# Substitutions in a minibinder against an ABM domain-containing protein

The target was an ABM domain-containing protein from Cytophagales.

Target sequence: MYARIVQVPLQPGAAEKATTYFRDTVGPALKQQTGFLNSRFLVNTDTNRCLMVTLWESAETRTAAETSGFLQNVLQHMKPFFAGLPTVDYYDVAVQVA

Starting minibinder: GLSPAERRRARAEEAIRRALALVVEDEELTPAEKRAFRGQLVVAAMLADPDKPLTPEERRFIRDLLRDPKLRRVLAKLQ

Folding the sequences together gives this model.
């Protein structure tokens, strides 16, 4: 299992709109991507920062979602909610506890 | 169709997709270097809007990214 994490500060008052957009538009589109497992959209309401966590079956499917332009398009549409530059980081999931 | 601005954006997005593929395929970059450049190129793609001026921070980010000698070597293959 392979994770991709985007961390970014949000514009003042944008958290609700960003959450709605992720739920209603990004989430359904993610479900259509080959190798997509699940996602979490996390918001820290004290710092007004968010994490976009996507989990993938393989490093190859995580990479393909990026090189196809799909994941870049998600960030482009969410840019109006951002207060600064995001970071993008990649992880192997070493342990999952359900 | 597409407006002139929409065509410029589409070309920039395609150039960045090609750059991502070159980074992934490169035989000299370490896995860590590939991940770092991929993350930075994804952010650069987000900034590829020819109708919106870049902020000073965004301009500095793009400049520093494109001046990295390892990335410049990889992107020379687009020639």
């Amino acid at each position: 299992m392979y994770a991709r994490i985007v961390q970014v500060p949000l514009q003042p008052g944008a958290a609700e709109k960003a959450t709605t957009y992720f739920r209603d538009t990004v989430g359904p589109a993610l479900k259509q991507q080959t190798g997509f497992l699940n996602s979490r959209f996390l918001v820290n309401t004290d710092t007004n920062r968010c994490l976009m966590v996507t989990l993938w079956e393989s490093a190859e499917t995580r990479t393909a979602a990026e090189t196809s332009g799909f994941l870049q398009n998600v960030l482009q549409h969410m840019k109006p909610f951002f207060a600064g530059l995001p970071t993008v980081d990649y992880y192997d999931v070493a342990v999952q506890v359900a | 169709g597409l407006s002139p601005a929409e065509r410029r954006r589409a070309r920039a997005e395609e150039a960045i997709r090609r750059a991502l593929a070159l980074v992934v395929e490169d035989e000299e970059l370490t896995p860590a270097e590939k991940r770092a450049f991929r993350g930075q190129l994804v952010v650069a793609a987000m900034l590829a809007d020819p109708d919106k001026p870049l902020t000073p921070e965004e301009r500095r980010f793009i400049r520093d990214l494109l001046r990295d000698p390892k990335l410049r070597r990889v992107l020379a293959k687009l020639q």

All structures and outcomes were computed rather than measured, so every statement about binding is a prediction from a modelled interface.

## Glu13 to Gln

Changing Glu13 to Gln in the binder's first helix was predicted to be tolerated. Both side chains hydrogen-bonded to target Gln76, which requires no charge, although Gln lost the packing against that residue. Binder Arg38 also stopped packing against target Thr63. The starting design remained the parent, the best design so far.

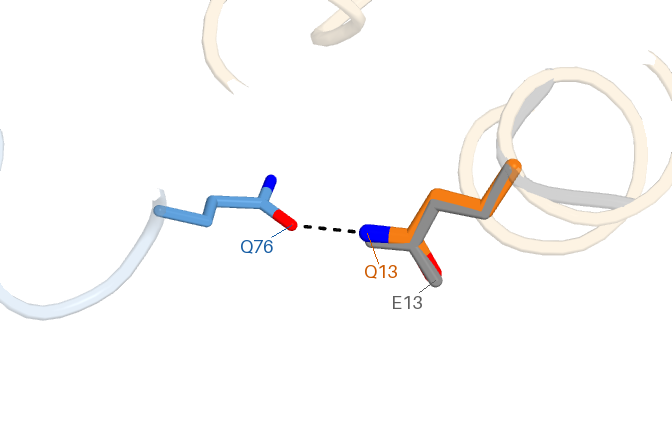
Glu13 to Gln beside target Gln76, with the old side chain gray, the new one orange and the target residue blue. Only one of the repeated predictions is pictured each time, with dashes for its possible hydrogen bonds; only those that persist from model to model count as bonds in the text.

## Ala45 to Gly

Ala45 to Gly, in the binder's second helix, gave a better predicted binder and became the parent. Removing the methyl group ended a contact with target Gln72 but preserved the backbone hydrogen bond to target Gln76. The helix may lie so close to the target here that even a methyl crowds it.

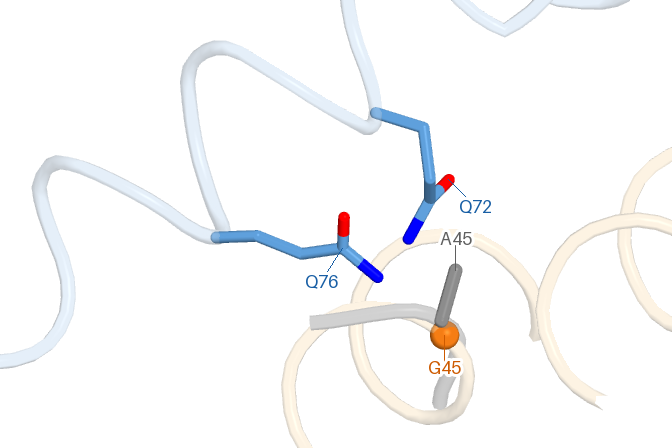
Ala45 to Gly, with target Gln72 and Gln76.

## Ala21 to Ile, Val43 to Ala and Leu47 to Phe

The mutant combining Ala21 to Ile, Val43 to Ala and Leu47 to Phe ranked far lower and was discarded. In the parent, Ala21 on the first helix had grazed target Thr67, while Val43 and Leu47 on the second rested against target Pro86 and Leu85, respectively. Altering these nonpolar contacts may have spoiled the fit, but the mutant could not be placed reliably and no single substitution could be blamed.

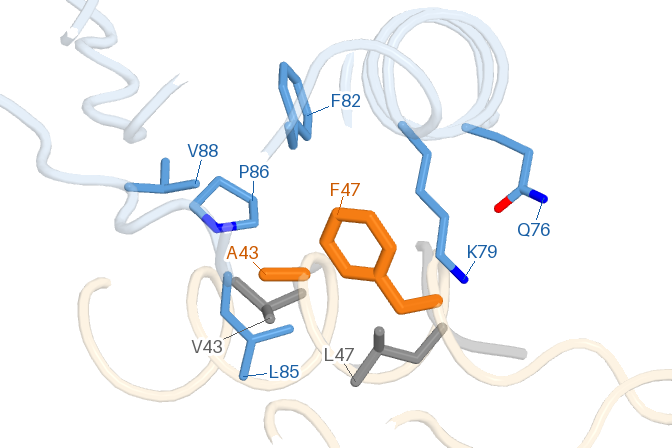
Val43 to Ala and Leu47 to Phe, with target residues including Leu85 and Pro86.

## Glu13 to Gln on the Gly45 parent

On this parent, Glu13 to Gln left the ranking about level and was not kept. Glu had only packed against target Gln76, and Gln added a hydrogen bond to it. Such a bond may gain little because both partners could otherwise bond to water.

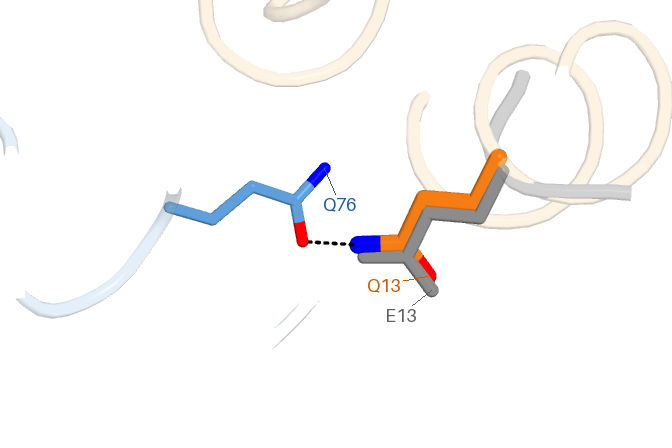
Glu13 to Gln, next to target Gln76.

## Gln40 to Lys

Gln40 to Lys, in the binder's second helix, was predicted to bind about as well as the parent, which stayed in place. Neither side chain made lasting contact with the target, so the added charge probably had little to act on.

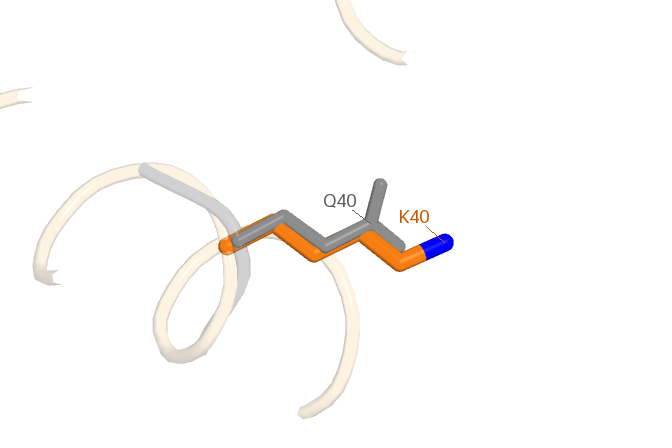
Gln40 to Lys, with no target residue near enough to draw.

## Arg35, Arg38 and Met46 to Trp

Changing Arg35, Arg38 and Met46 to Trp together was predicted to be severely damaging, and the parent was retained. Both second-helix arginines had lain against target Tyr90, with Arg38 also forming a salt bridge to target Glu66. Binder Met46 had nestled among target Leu75, Lys79, Phe82 and Pro86. Rigid indole rings may not fit where these flexible chains did, but no dependable complex emerged to show which mattered.

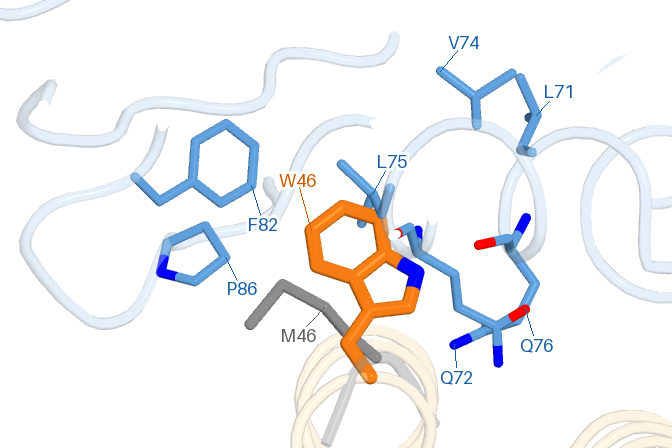
Met46 to Trp, overlaid on the parent's pose, with target residues including Leu75, Phe82 and Pro86.

## Arg17 to Trp

Arg17 to Trp, in the first helix, produced a poorer predicted binder and was dropped. Both side chains lay against target Ser68 and Gly69, so the contacts did not explain the decline. A bulky aromatic ring may suit this small-residue surface less well than a flexible polar chain.

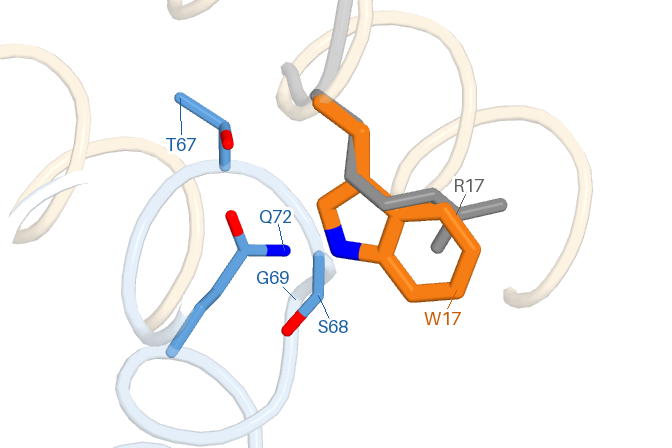
Arg17 to Trp, with target Thr67, Ser68, Gly69 and Gln72.

## Ile16 to Ser, Arg38 to Glu and Glu58 to Tyr

With Ile16 to Ser, Arg38 to Glu and Glu58 to Tyr, one in each helix, the binder was predicted to bind far worse. In the parent, Ile16 had only brushed target Gln72, and Glu58 had been marginally in reach of target Lys79 and Leu85. Binder Arg38 had paired with target Glu66 while lying near the positive target Arg62. The mutant's placement was too uncertain to reveal a cause, and none of its substitutions was kept.

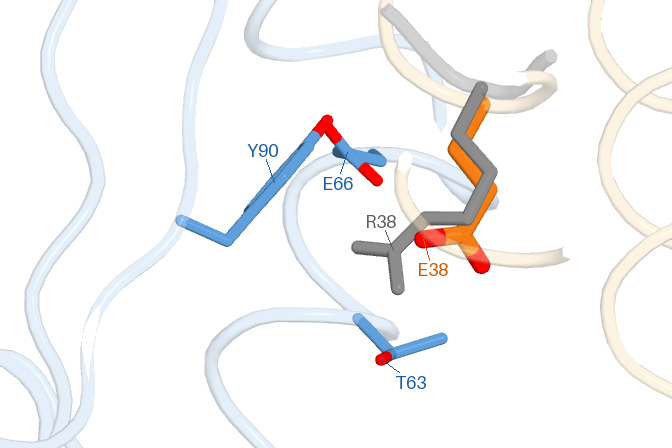
Arg38 to Glu, with target Thr63, Glu66 and Tyr90.

## Arg17 to Met, Leu41 to Thr and Gly45 to Gln

Arg17 to Met, Leu41 to Thr and Gly45 to Gln together ranked far below the parent and were set aside. Binder Arg17 had touched target Ser68 and Gly69, Leu41 in the second helix had skimmed target Gln72, and Gly45 had made the backbone hydrogen bond to target Gln76. Restoring a side chain at binder position 45 could have caused crowding, but that change was not isolated and the mutant had no trustworthy bound arrangement.

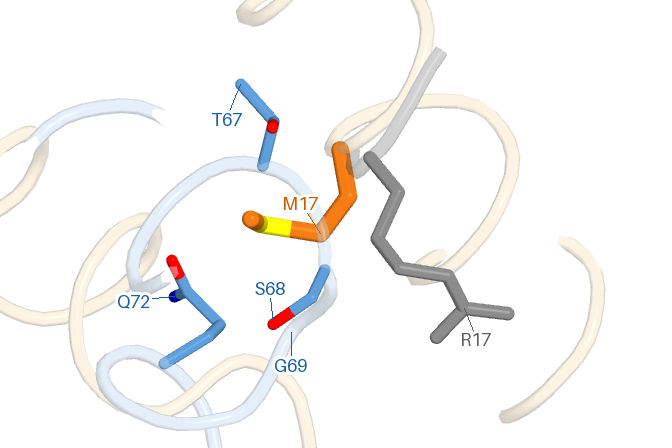
Arg17 to Met, overlaid on the parent's pose, with target Thr67, Ser68, Gly69 and Gln72.

## Arg17 to Glu

The charge reversal Arg17 to Glu was predicted to be tolerated, leaving the parent unchanged. Glu kept the packing against target Ser68 and Gly69. Both are uncharged, which may explain why the sign of the binder's charge mattered little here.

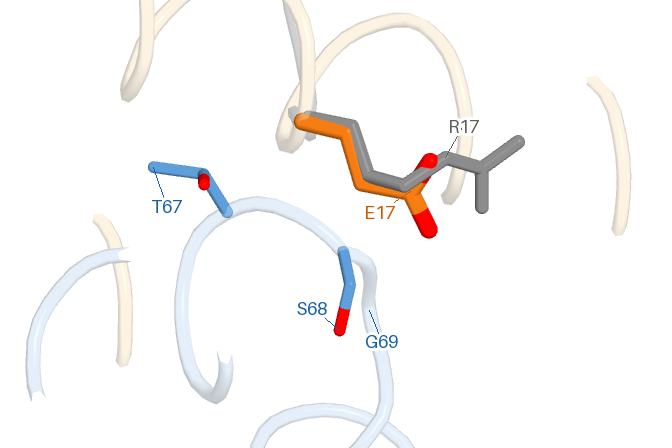
Arg17 to Glu, with target Thr67, Ser68 and Gly69.

## Val42 to Ala

Val42 to Ala, in the binder's second helix, was predicted to stabilize the complex and was carried forward. Ala kept the packing against target Val88 and the backbone hydrogen bond to target Gln72, but no longer pressed on target Glu66. Trimming the branched, nonpolar side chain plausibly relieved crowding beside that carboxylate, one helical turn from binder Gly45.

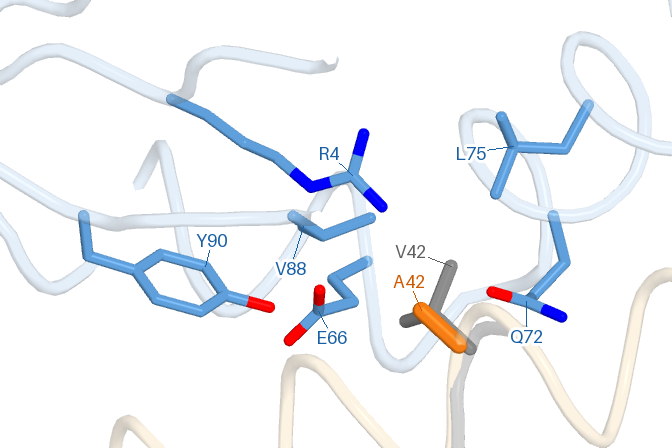
Val42 to Ala, with target residues including Glu66, Gln72 and Val88.

## Glu13 to Gln on the Ala42 parent

Glu13 to Gln ranked about the same as this parent and was not adopted. Whereas Glu had scarcely reached target Gln76, Gln hydrogen-bonded to it and packed against target Gln72. Elsewhere, binder Leu47 gained contact with target Lys79, while binder Ala42 lost its backbone bond to target Gln72, so gains and losses may have cancelled.

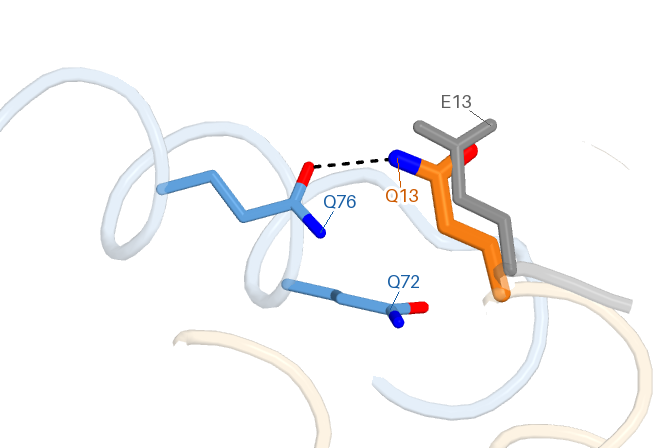
Glu13 to Gln, with target Gln72 and Gln76.

## Glu13 to Gln, Leu20 to Ile and Gln40 to Lys

Combining Glu13 to Gln, Leu20 to Ile and Gln40 to Lys was predicted to be advantageous, and all three entered the parent. Binder Gln13 packed against target Gln72 and Gln76, with a backbone hydrogen bond to the former and a hydrogen bond to the latter. Further along the first helix, Ile20 only grazed target Glu66 and Thr67, whereas Leu had rested on Glu66. Binder Lys40 had no persistent partner.

Nearby, binder Arg17 gained packing and a hydrogen bond with target Gln72, and binder Leu47 reached target Lys79. Binder Ile16 lost its packing against target Gln72, Ala42 its backbone bond to that residue, and Val24 its contact with target Thr63. The first helix may have settled differently. Ile20 was never tested alone, so the gain could be credited only to the combination.

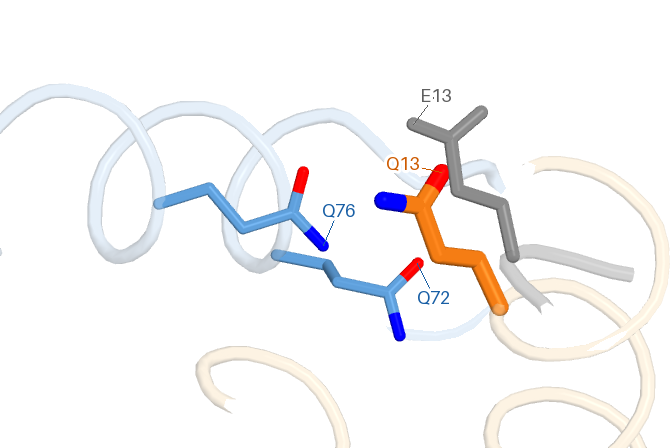
Glu13 to Gln in the triple mutant, with target Gln72 and Gln76.

## Arg38 to Glu

Arg38 to Glu alone was predicted to be tolerated, and the parent kept Arg. Arg had formed a salt bridge with target Glu66 and a hydrogen bond with target Thr63, but sat near the like charge of target Arg62. Glu paired with Arg62 instead and still lay against target Tyr90. Binder Arg35 gained a salt bridge to target Asp92, and binder Ile20 and Val24 packed against target Glu66 and Thr63, respectively. This mixed-charge patch apparently offered a partner for either sign.

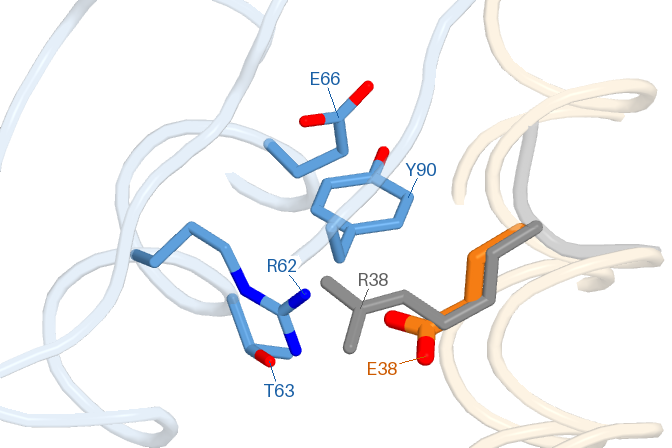
Arg38 to Glu, with target Arg62, Thr63, Glu66 and Tyr90.

## Met46 to Ala

Met46 to Ala was predicted to destabilize the complex greatly and was rejected. Met had spanned target Leu75, Lys79, Phe82 and Pro86, whereas Ala reached only Leu75, probably leaving a largely hydrophobic hollow unfilled. Binder Gln13 and Arg17 also lost their hydrogen bonds to target Gln72.

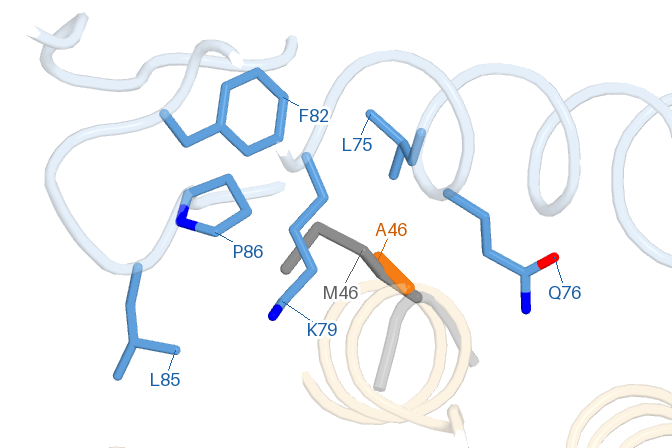
Met46 to Ala, with target residues including Leu75, Lys79, Phe82 and Pro86.

## Met46 to Gln

Met46 to Gln gave a far poorer predicted binder, so Met stayed. Similar in length, Gln still touched target Leu75, Lys79 and Pro86 and added Gln76, but lost Phe82. Binder Arg17 also stopped packing against target Gln72. Reach alone seemed insufficient, probably because a polar amide is costly to bury among nonpolar groups.

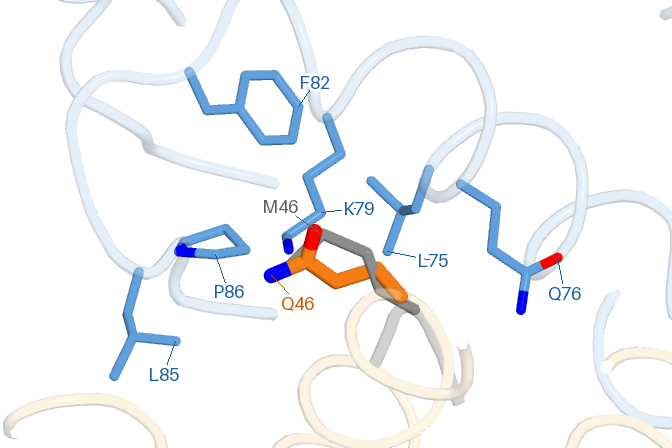
Met46 to Gln, with target residues including Leu75, Gln76, Phe82 and Pro86.

## Gly45 to Trp, Glu58 to Gln and Asp64 to Arg

The mutant carrying Gly45 to Trp, Glu58 to Gln and Asp64 to Arg was predicted to bind much worse and was not kept. Trp45 lay against target Gly69 and Gln72 but lost the backbone bond to target Gln76. Binder Gln13 and Arg17 lost contact with target Gln72 and Gly69, respectively, as though displaced by the ring. In the third helix, Gln58 gave up the salt bridge to target Lys79, while position 64 had no steady partner before or after. Either crowding or the lost charge pair could have contributed.

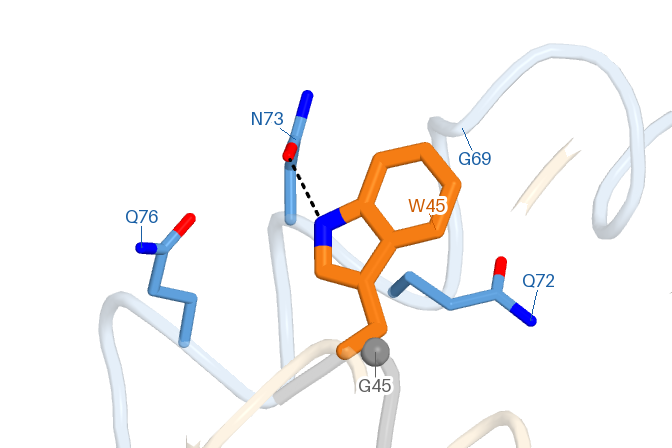
Gly45 to Trp, with target Gly69, Gln72, Asn73 and Gln76.

## Gly39 to Ala, Ala42 to Asp and Gly45 to Trp

Gly39 to Ala, Ala42 to Asp and Gly45 to Trp, all in the binder's second helix, together ranked far lower, and the parent stood. Ala39 packed against target Val88, which Gly had only skimmed. Asp42 left Val88, forming a salt bridge with target Arg4 and a hydrogen bond with target Gln72, but pressed against the negative target Glu66. Trp45 traded the backbone bond to target Gln76 for contacts with target Gly69, Gln72 and Asn73, and binder Gln13 and Arg17 lost the same contacts as before. The new interactions apparently could not offset bulk and repulsion, although the substitutions were not separated.

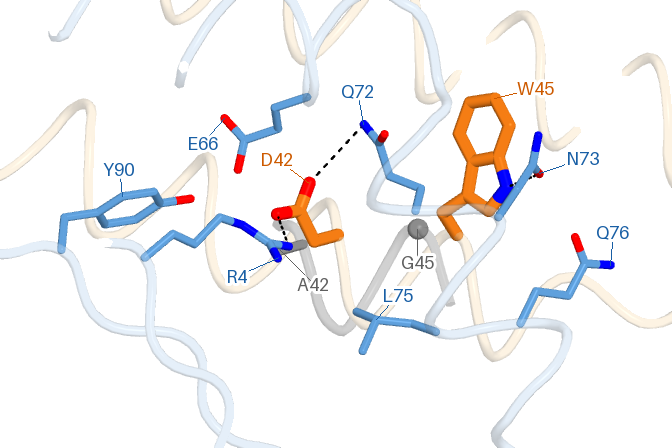
Ala42 to Asp and Gly45 to Trp, with target residues including Arg4, Glu66, Gln72 and Asn73.

## The final design

The best design carried Glu13 to Gln, Leu20 to Ile, Gln40 to Lys, Val42 to Ala and Ala45 to Gly. It ranked far higher than the start, and its interface was predicted with confidence.

Final minibinder: GLSPAERRRARAQEAIRRAIALVVEDEELTPAEKRAFRGKLAVAGMLADPDKPLTPEERRFIRDLLRDPKLRRVLAKLQ

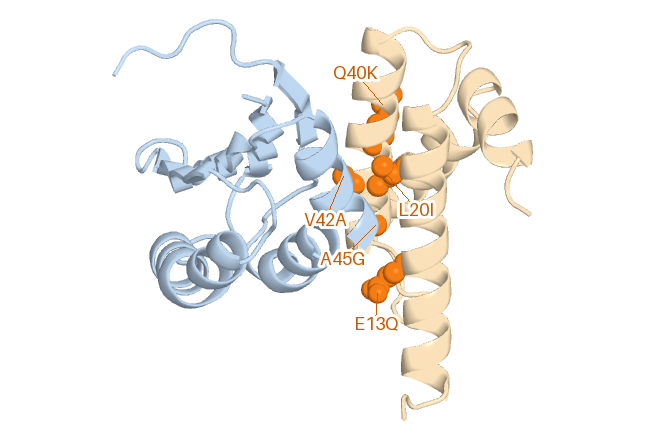
The final complex, with the target pale blue, the binder pale orange and side chains that differ from the start as orange spheres.

## What the predictions favored

The binder's second helix carried the core of the interface. The clearest preference was for a long, nonpolar side chain at position 46, where Met fitted among target Leu75, Lys79, Phe82 and Pro86, and neither Ala nor Gln could replace it. Beside it, the predictions favored small residues: Ala42 against target Val88, and Gly45 with its backbone bond to target Gln76. Binder Val43, Leu47, Glu57 and Phe61 covered the target loop at Leu85 and Pro86, and binder Glu58 paired with target Lys79, although none was tested alone.

Other positions were more permissive. Binder Gln13 and Arg17 hydrogen-bonded to target Gln72, yet Glu ranked similarly at either position in earlier parents. Binder Arg35 and Arg38 lay against target Tyr90, and position 38 accepted either charge. The predictions argued against shortening Met46 or making it polar, enlarging binder positions 42 and 45, or placing Trp at position 17. They favored a close, uncrowded fit over simply adding contacts.